Redesigning a minibinder for a VapC toxin

The surface this binder covers is a patch of helices and adjoining loops on a VapC family toxin from a Brevundimonas type II toxin-antitoxin system. The binder is a small helical protein of 65 residues.

Target sequence: MFYLDASIIVASVIREARTADVQDWWEAQRSDITFSAWTLTESISALSLRLRNGSITAAEKQNAVGFIRRIPNSYQRVPISEAHFLTAMRYTDQHELGLRAGDALHVAIAADFQHVVVTLDKKMADAANRLGVQVLLL

Starting binder sequence: MKKKLSKEEQEALDRYVFRYFIENGGELEGLSIDELEKKVYKEVKKDGPDPEYVLKRIKELRERR

This is the structural model for those sequences.
């Protein structure tokens, strides 16, 4: 199972340099894709930032949010528990990793379900690898 | 024979196919070729690119592993 972080979702729904590569990768997968409610929340937050800074239009954001709201119809989400937050706390406490809290939560959830974290973020991928969590950097 | 798509038309087709393939998930994987053709022509014809191109792309995606 491949657990998607927000960078993968955002790249797939708006035009970015990596959009074609991410879409090609995602299309090659079958039902082996998963994510969490945190993935969806962070993705919409990232789209709101892109709108505020002028990188996308209101219409582009509305279309992207529409797709994000429909993804659960095709893919199962993994549940989030308090234990995931406690694990994330232990990960982000390791200051040498430089793992931000939101990224630590993704890694913690994926680790609990033994999923492969999929991300465009090299820093997050390096931290996950050092933690012994399976990771795919696209 | 269909015209060769421009770069812009091909990019628009690719974006449409991605969304359609992902939104319909495993349903497309389980359909016979005849069932797939009927579904794509029914759903795409009104609001999307030429369903012939969409069907061709979906068949190609199902063959990838």
């Amino acid at each position: 199972m491949f657990y998607l972080d927000a960078s993968i979702i955002v790249a797939s729904v708006i035009r970015e340099a990596r959009t074609a590569d991410v879409q090609d990768w995602w299309e090659a997968q079958r039902s082996d894709i998963t994510f969490s409610a945190w993935t969806l929340t962070e993705s919409i937050s990232a789209l709101s930032l892109r709108l505020r800074n002028g990188s996308i239009t209101a219409a582009e954001k509305q279309n992207a949010v529409g797709f994000i709201r429909r993804i659960p119809n095709s893919y199962q989400r993994v549940p989030i528990s308090e234990a995931h937050f406690l694990t994330a706390m232990r990960y982000t406490d390791q200051h040498e990793l430089g793992l931000r809290a939101g990224d630590a939560l993704h890694v913690a959830i994926a680790a609990d379900f033994q999923h492969v974290v999929v991300t465009l973020d090299k820093k997050m991928a390096d931290a996950a690898n050092r933690l012994g969590v399976q990771v795919l950097l696209l | 024979m269909k015209k060769k798509l421009s770069k812009e038309e091909q990019e628009a087709l690719d974006r449409y196919v991605f969304r359609y393939f992902i939104e319909n998930g495993g349903e497309l994987e389980g359909l016979s070729i005849d069932e797939l053709e009927k579904k794509v022509y029914k759903e795409v014809k009104k609001d999307g690119p030429d369903p012939e191109y969409v069907l061709k792309r979906i068949k190609e995606l199902r063959e990838r592993r």

All structures and outcomes here are predictions, with no affinity measurements behind them. Each variant is made from the best design so far, the incumbent, and compared with it. Mutations always belong to the binder, and target residues are identified as such.

1. The starting design has no reliable placement on the target, so Arg19 in its first helix has no assignable partners. What does p.Arg19Met do? It is predicted to be strongly beneficial, and this variant becomes the incumbent. The binder now takes a defined position, with Met19 against target Val13, Asn63 and Phe67. A flexible nonpolar side chain probably suits this largely hydrophobic spot, where burying a charge would be costly.

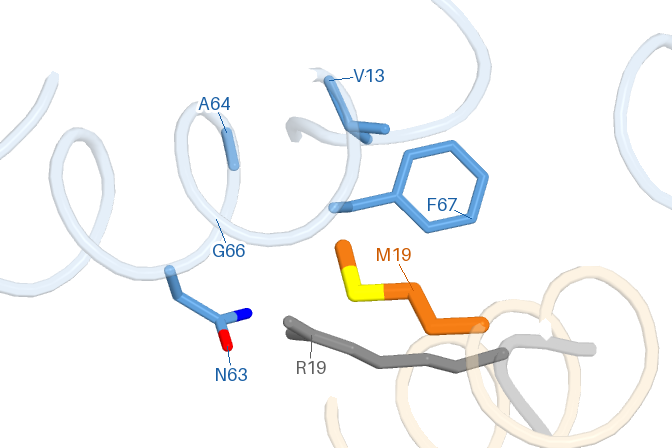
Mutation p.Arg19Met, with the old side chain gray, the new one orange, and target residues including Val13, Asn63 and Phe67 blue. The close-ups each come from a single predicted structure, whose polar contacts are dashed; a bond that most other predictions lack is treated as absent in the text.

2. In helix 1, Asp14 grazes target Gln23, while Phe18 nestles among target Ser12, Gln23, Trp26, Glu27 and Phe67. Glu23 touches target Phe67, pairs with target Arg70 and makes a backbone hydrogen bond to target Ser74. How do p.Asp14His, p.Phe18Leu and p.Glu23Asp fare together? The predicted effect is strongly negative, and the binder can no longer be placed reliably. Losing the well-surrounded Phe18 ring is a plausible cause, although this variant does not isolate it.

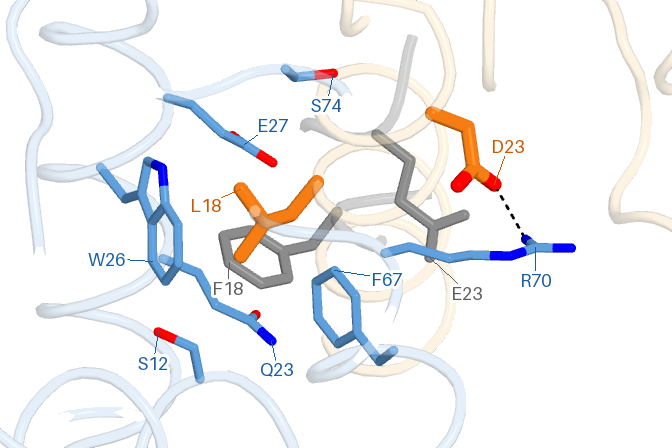
Mutations p.Phe18Leu and p.Glu23Asp with target Trp26, Phe67 and Arg70.

3. Along the same helix, Glu11 forms a salt bridge with target Arg15, the binder's own Arg15 leans on target Val13, and Phe21 rests on target Glu27. What follows from p.Glu11Ala, p.Arg15Tyr and p.Phe21Met? The combination is predicted to be very harmful. No dependable binding arrangement remains, perhaps because three supports along the helix change at once.

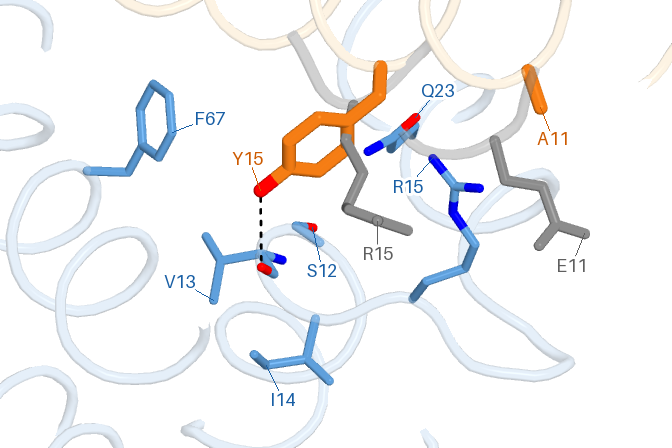
Mutations p.Arg15Tyr and p.Glu11Ala with target Val13, Ile14 and Arg15.

4. Phe18 sits beside target Trp26 and Phe67, and Glu29 in helix 1 pairs with target Arg30. The terminal Arg65 also touches that arginine and hydrogen-bonds to the backbone of target Glu27 and Gln29. Do p.Phe18Tyr, p.Glu29Val and p.Arg65His help or hurt? They are predicted to be deleterious as a set. The binder shifts, with Tyr18 touching target Gln23 and hydrogen-bonding to target Glu27, while Val29 and His65 find no lasting partners. Binder Arg15 gains contacts, but Met19 and Phe21 lose packing. The added hydroxyl may draw the ring away from its aromatic neighbours, though the lost polar contacts could matter as much.

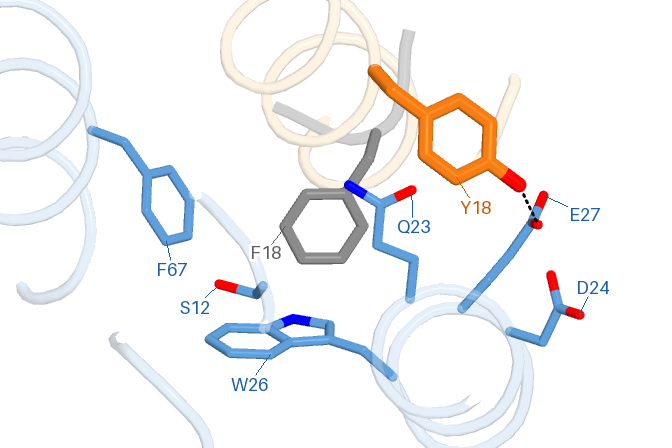
Mutation p.Phe18Tyr with target Gln23, Trp26, Glu27 and Phe67.

5. Ile22 in helix 1 lies against target Trp26, Phe67 and Tyr75, while binder Arg15 and Phe21 cover target Val13 and Glu27, respectively. What comes of p.Arg15Gly, p.Phe21Gly and p.Ile22Val? A large negative effect is predicted, leaving the binder's position uncertain. The glycines remove packing surface and probably loosen the helix, and valine offers the aromatic cluster one carbon fewer.

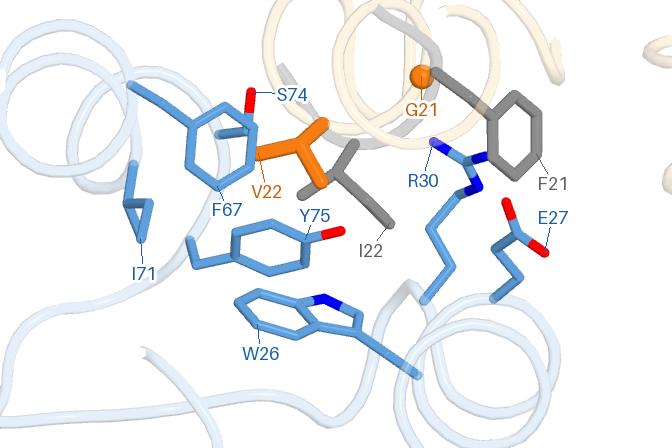
Mutations p.Ile22Val and p.Phe21Gly with target Trp26, Glu27, Phe67 and Tyr75.

6. Leu61, in helix 3, rests against target Glu27. How does p.Leu61Lys fare beside this acidic residue? The mutation is predicted to be harmful. Lys61 keeps the contact and adds a salt bridge, and some contacts appear elsewhere. However, Met19 loses target Asn63, and Arg65 loses target Gln29 and Arg30. An exposed charge pair competes with water, so it may not repay the loss of leucine's nonpolar bulk and these rearrangements.

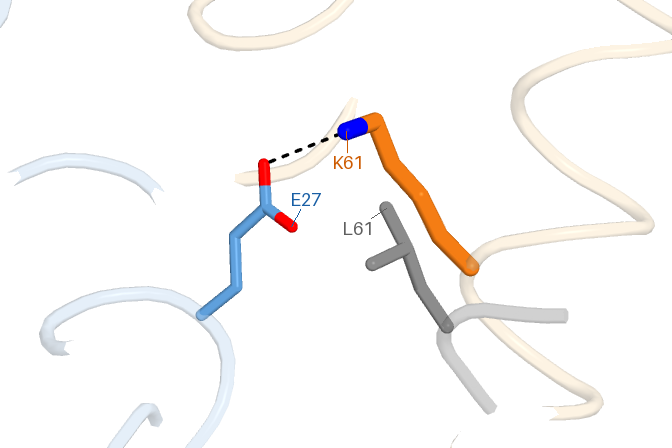
Mutation p.Leu61Lys with target Glu27.

7. Glu11, early in helix 1, pairs its charge with target Arg15. What happens with p.Glu11Trp alone? This variant is predicted to be severely deleterious, and no trustworthy placement emerges. Tryptophan can stack on arginine in other settings, but here it gives up the charge pair and its large ring may fit poorly beside the target loop.

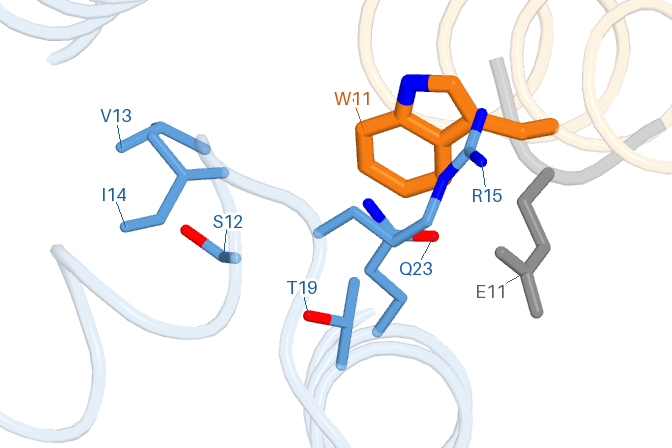
Mutation p.Glu11Trp with target Ile14, Arg15 and Thr19.

8. Phe18 contacts the patch around target Trp26, Phe21 lies on target Glu27, and Glu29 bridges to target Arg30. Where do p.Phe18Tyr, p.Phe21Tyr and p.Glu29Met lead? Their predicted effect is sharply negative, and the complex has no well-defined geometry. As in variant 4, a hydroxyl arrives at position 18 while the acid at 29 disappears. Either could be responsible, and Tyr21 may add to the cost.

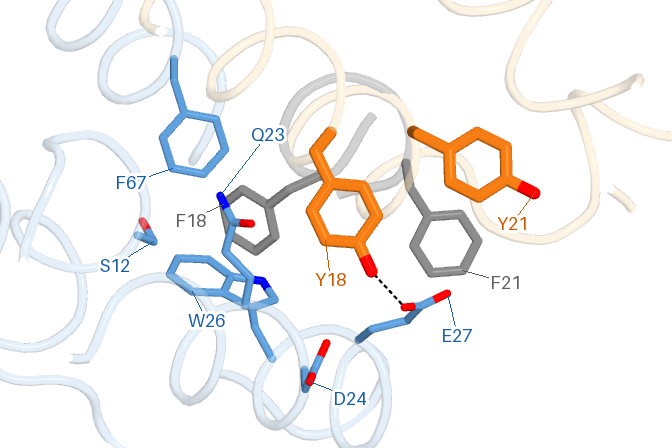
Mutations p.Phe18Tyr and p.Phe21Tyr with target Trp26, Glu27 and Phe67.

9. Gly25 lies in helix 1 without any persistent target contact. What is the effect of p.Gly25Gln? It is predicted to be helpful, so the new incumbent carries both Met19 and Gln25. The glutamine hydrogen-bonds to target Tyr75, and Ile22 gains a backbone hydrogen bond to target Ser74. These bonds probably contribute, and replacing glycine may also steady the helix.

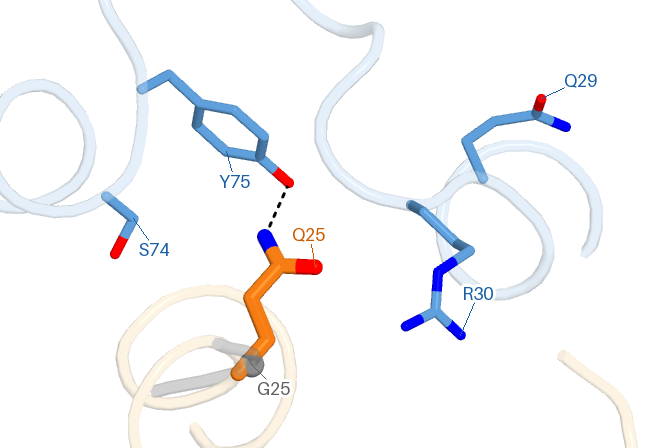
Mutation p.Gly25Gln with target Ser74 and Tyr75.

10. Val44 belongs to helix 2 and has no regular partner on the target. Does p.Val44Ala make a difference? The predicted effect is negative. Ala44 likewise stays clear of the target, while binder Arg15 trades target Val13 for target Arg15 and Thr19. The contacts do not readily explain the result, but a smaller side chain might weaken the binder's internal packing.

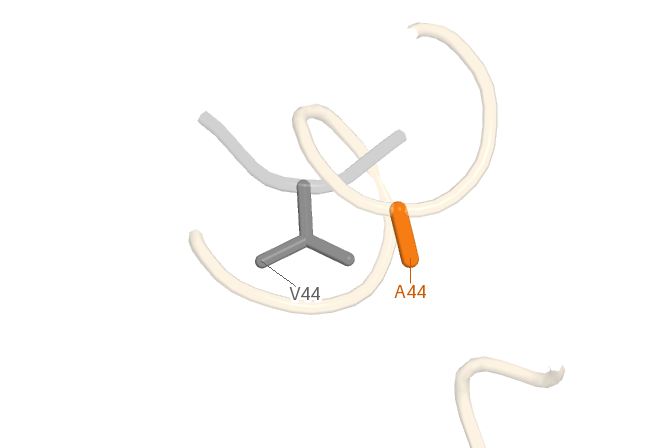
Mutation p.Val44Ala, with no target residue near enough to draw.

11. Binder Arg15 touches target Val13, Glu23 engages target Phe67, Arg70 and Ser74, and Leu61 meets target Glu27. How do p.Arg15Ile, p.Glu23Asp and p.Leu61Ile compare with the incumbent? Together they are predicted to be beneficial, and all three are carried forward. Ile15 spreads across target Val13, Ile14 and Arg15, Asp23 keeps only the salt bridge to target Arg70, and Ile61 still meets target Glu27. Arg64 gains a salt bridge to target Asp24. Broader nonpolar packing at position 15 is an appealing explanation, but no single mutation can be credited.

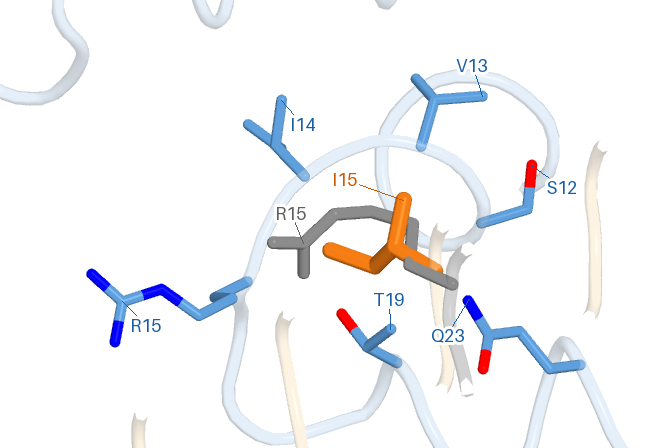
Mutation p.Arg15Ile with target Val13, Ile14 and Arg15.

12. Glu11 now rests against target Arg15, and Glu60 in helix 3 has no stable target contact. Arg65 hydrogen-bonds to the backbone of target Glu27 and Gln29 and touches target Ala28 and Arg30, close to the latter's like charge. What do p.Glu11Asp, p.Glu60Lys and p.Arg65Asn bring? The trio is predicted to be harmful. Asp11 retains its partner and Lys60 has none, while Asn65 keeps target Glu27 and Arg30 but loses the other two. Arginine's reach may be worth more than relief from repulsion, although the other mutations could contribute.

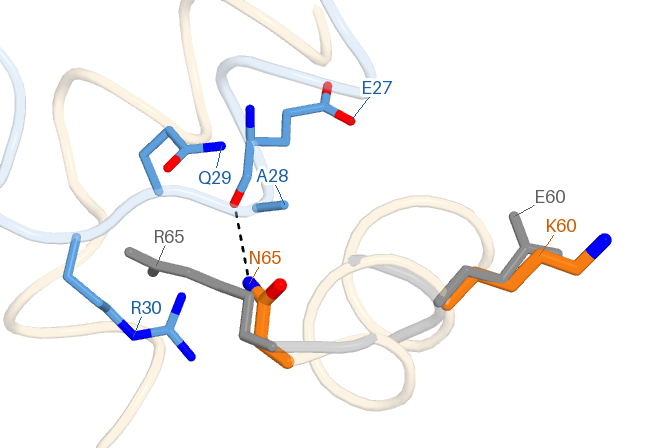
Mutations p.Arg65Asn and p.Glu60Lys with target Glu27, Ala28, Gln29 and Arg30.

13. Phe21 covers target Glu27, Ile22 sits among target Trp26, Phe67 and Tyr75, and Glu29 pairs with target Arg30. How does the design respond to p.Phe21His, p.Ile22Asp and p.Glu29Thr? The variant is predicted to be highly deleterious, with no convincing position on the target. Placing a charged aspartate against three aromatic rings is the likeliest problem, possibly compounded by the other two changes.

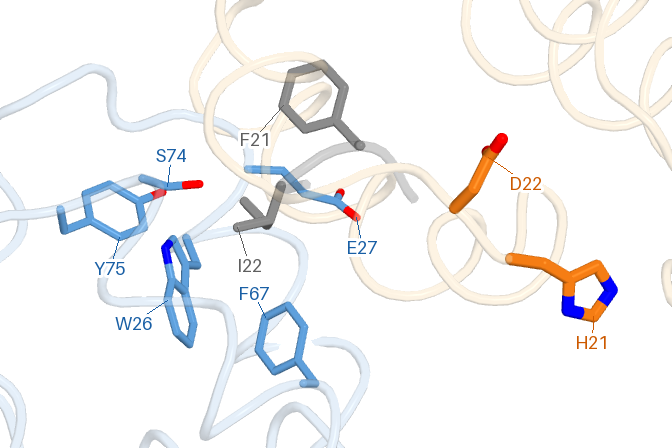
Mutations p.Ile22Asp and p.Phe21His with target Trp26, Glu27, Phe67 and Tyr75.

14. Among the acids of helix 1, Glu11 touches target Arg15, Asp14 brushes target Gln23, and Glu29 bridges to target Arg30. What results from p.Glu11Lys, p.Asp14Asn and p.Glu29Tyr? A negative effect is predicted. Lys11 and Asn14 keep their predecessors' contacts, and Glu8 switches from packing to a salt bridge with target Arg15. Tyr29 loses the charge pair and only skims target Glu27. Removing three acids and adding a base probably makes the helix a poorer match for the target's arginines.

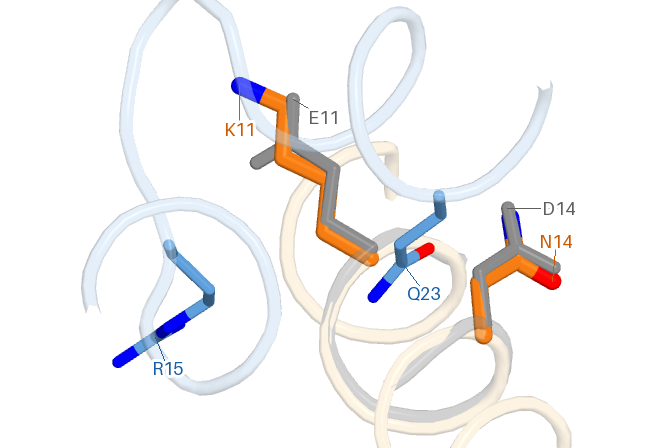
Mutations p.Glu11Lys and p.Asp14Asn with target Arg15 and Gln23.

15. Lys2, in the binder's opening loop, makes no sustained contact with the target. What does p.Lys2Ser change? It is predicted to be essentially neutral, and the incumbent stays. Ser2 also lacks a partner, though Asp23 adds packing against target Arg70. This position is probably too far from the interface to matter much.

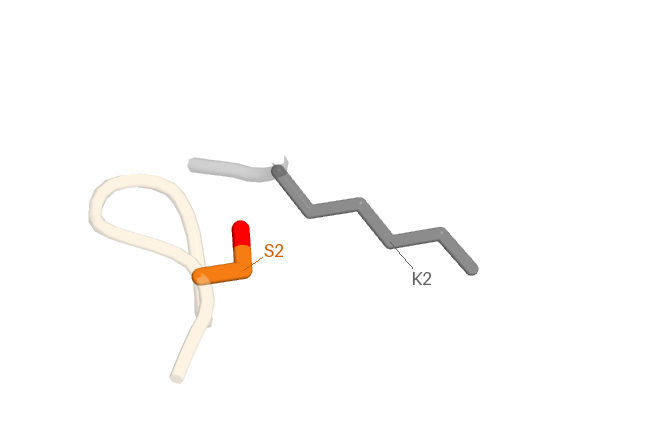
Mutation p.Lys2Ser, with no target residue within drawing distance.

16. Phe21 lays its ring against target Glu27. How does p.Phe21Arg suit that neighbour? The mutation is predicted to be deleterious. Arg21 keeps the packing and forms a salt bridge, but Arg57 and Ile61 both lose their contacts with the same glutamate, and Met19 loses target Asn63. The new arginine appears to compete for a partner that helix 3 already engages.

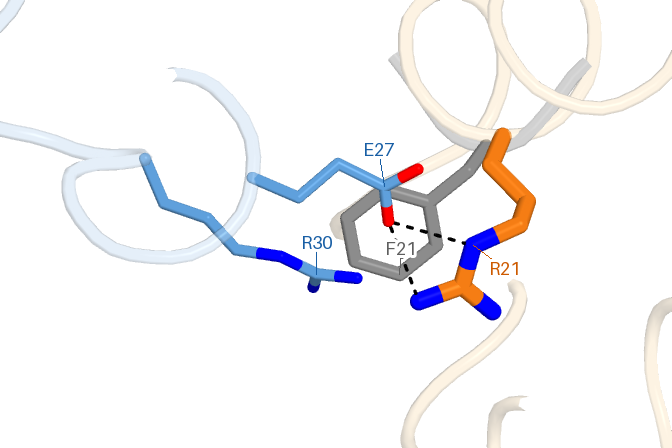
Mutation p.Phe21Arg with target Glu27 and Arg30.

The best design overall is variant 11, which carries p.Arg15Ile, p.Arg19Met, p.Glu23Asp, p.Gly25Gln and p.Leu61Ile. Their combined predicted effect relative to the start is strongly positive, and the interface is modelled with confidence.

Final binder sequence: MKKKLSKEEQEALDIYVFMYFIDNQGELEGLSIDELEKKVYKEVKKDGPDPEYVLKRIKEIRERR

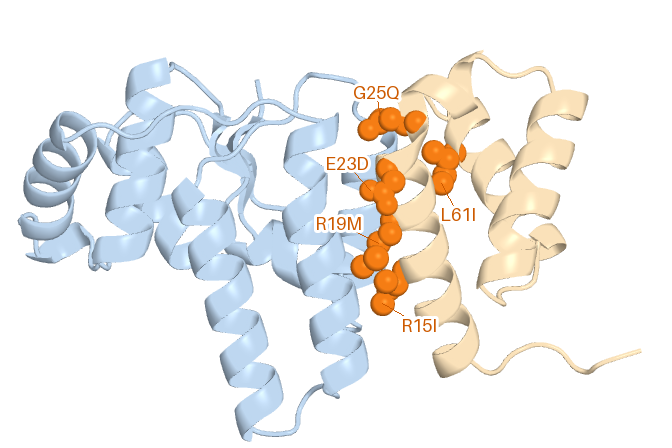
The whole final complex, with the target pale blue, the binder pale orange, and side chains that differ from the start as orange spheres.

The predictions favor a nonpolar face on helix 1. Phe18, Met19 and Ile22 surround target Phe67 and between them reach target Val13, Trp26 and Tyr75. Ile15 extends this face toward the loop at target Ile14 and Arg15, and Phe21 covers target Glu27. Met19 has the clearest individual support, whereas the evidence for positions 15, 18 and 22 comes from combined mutations.

Around this core, the predictions favor matched polar groups: acids at 11, 23 and 29 facing target Arg15, Arg70 and Arg30, respectively, and glutamine at 25 to hydrogen-bond with target Tyr75. Helix 3 supplies an aliphatic side chain at 61 and arginines at 57 and 64 for the acidic patch of target Asp24 and Glu27, while Arg65 reaches the target backbone.

They disfavor arginine at 19, tryptophan at 11, alanine at 44, and positive charges at 21 or 61, even though those charges form salt bridges. With less certainty, they also argue against replacing Phe18, putting a charge at 22, removing the acid at 29, shortening Arg65 or adding glycines to helix 1.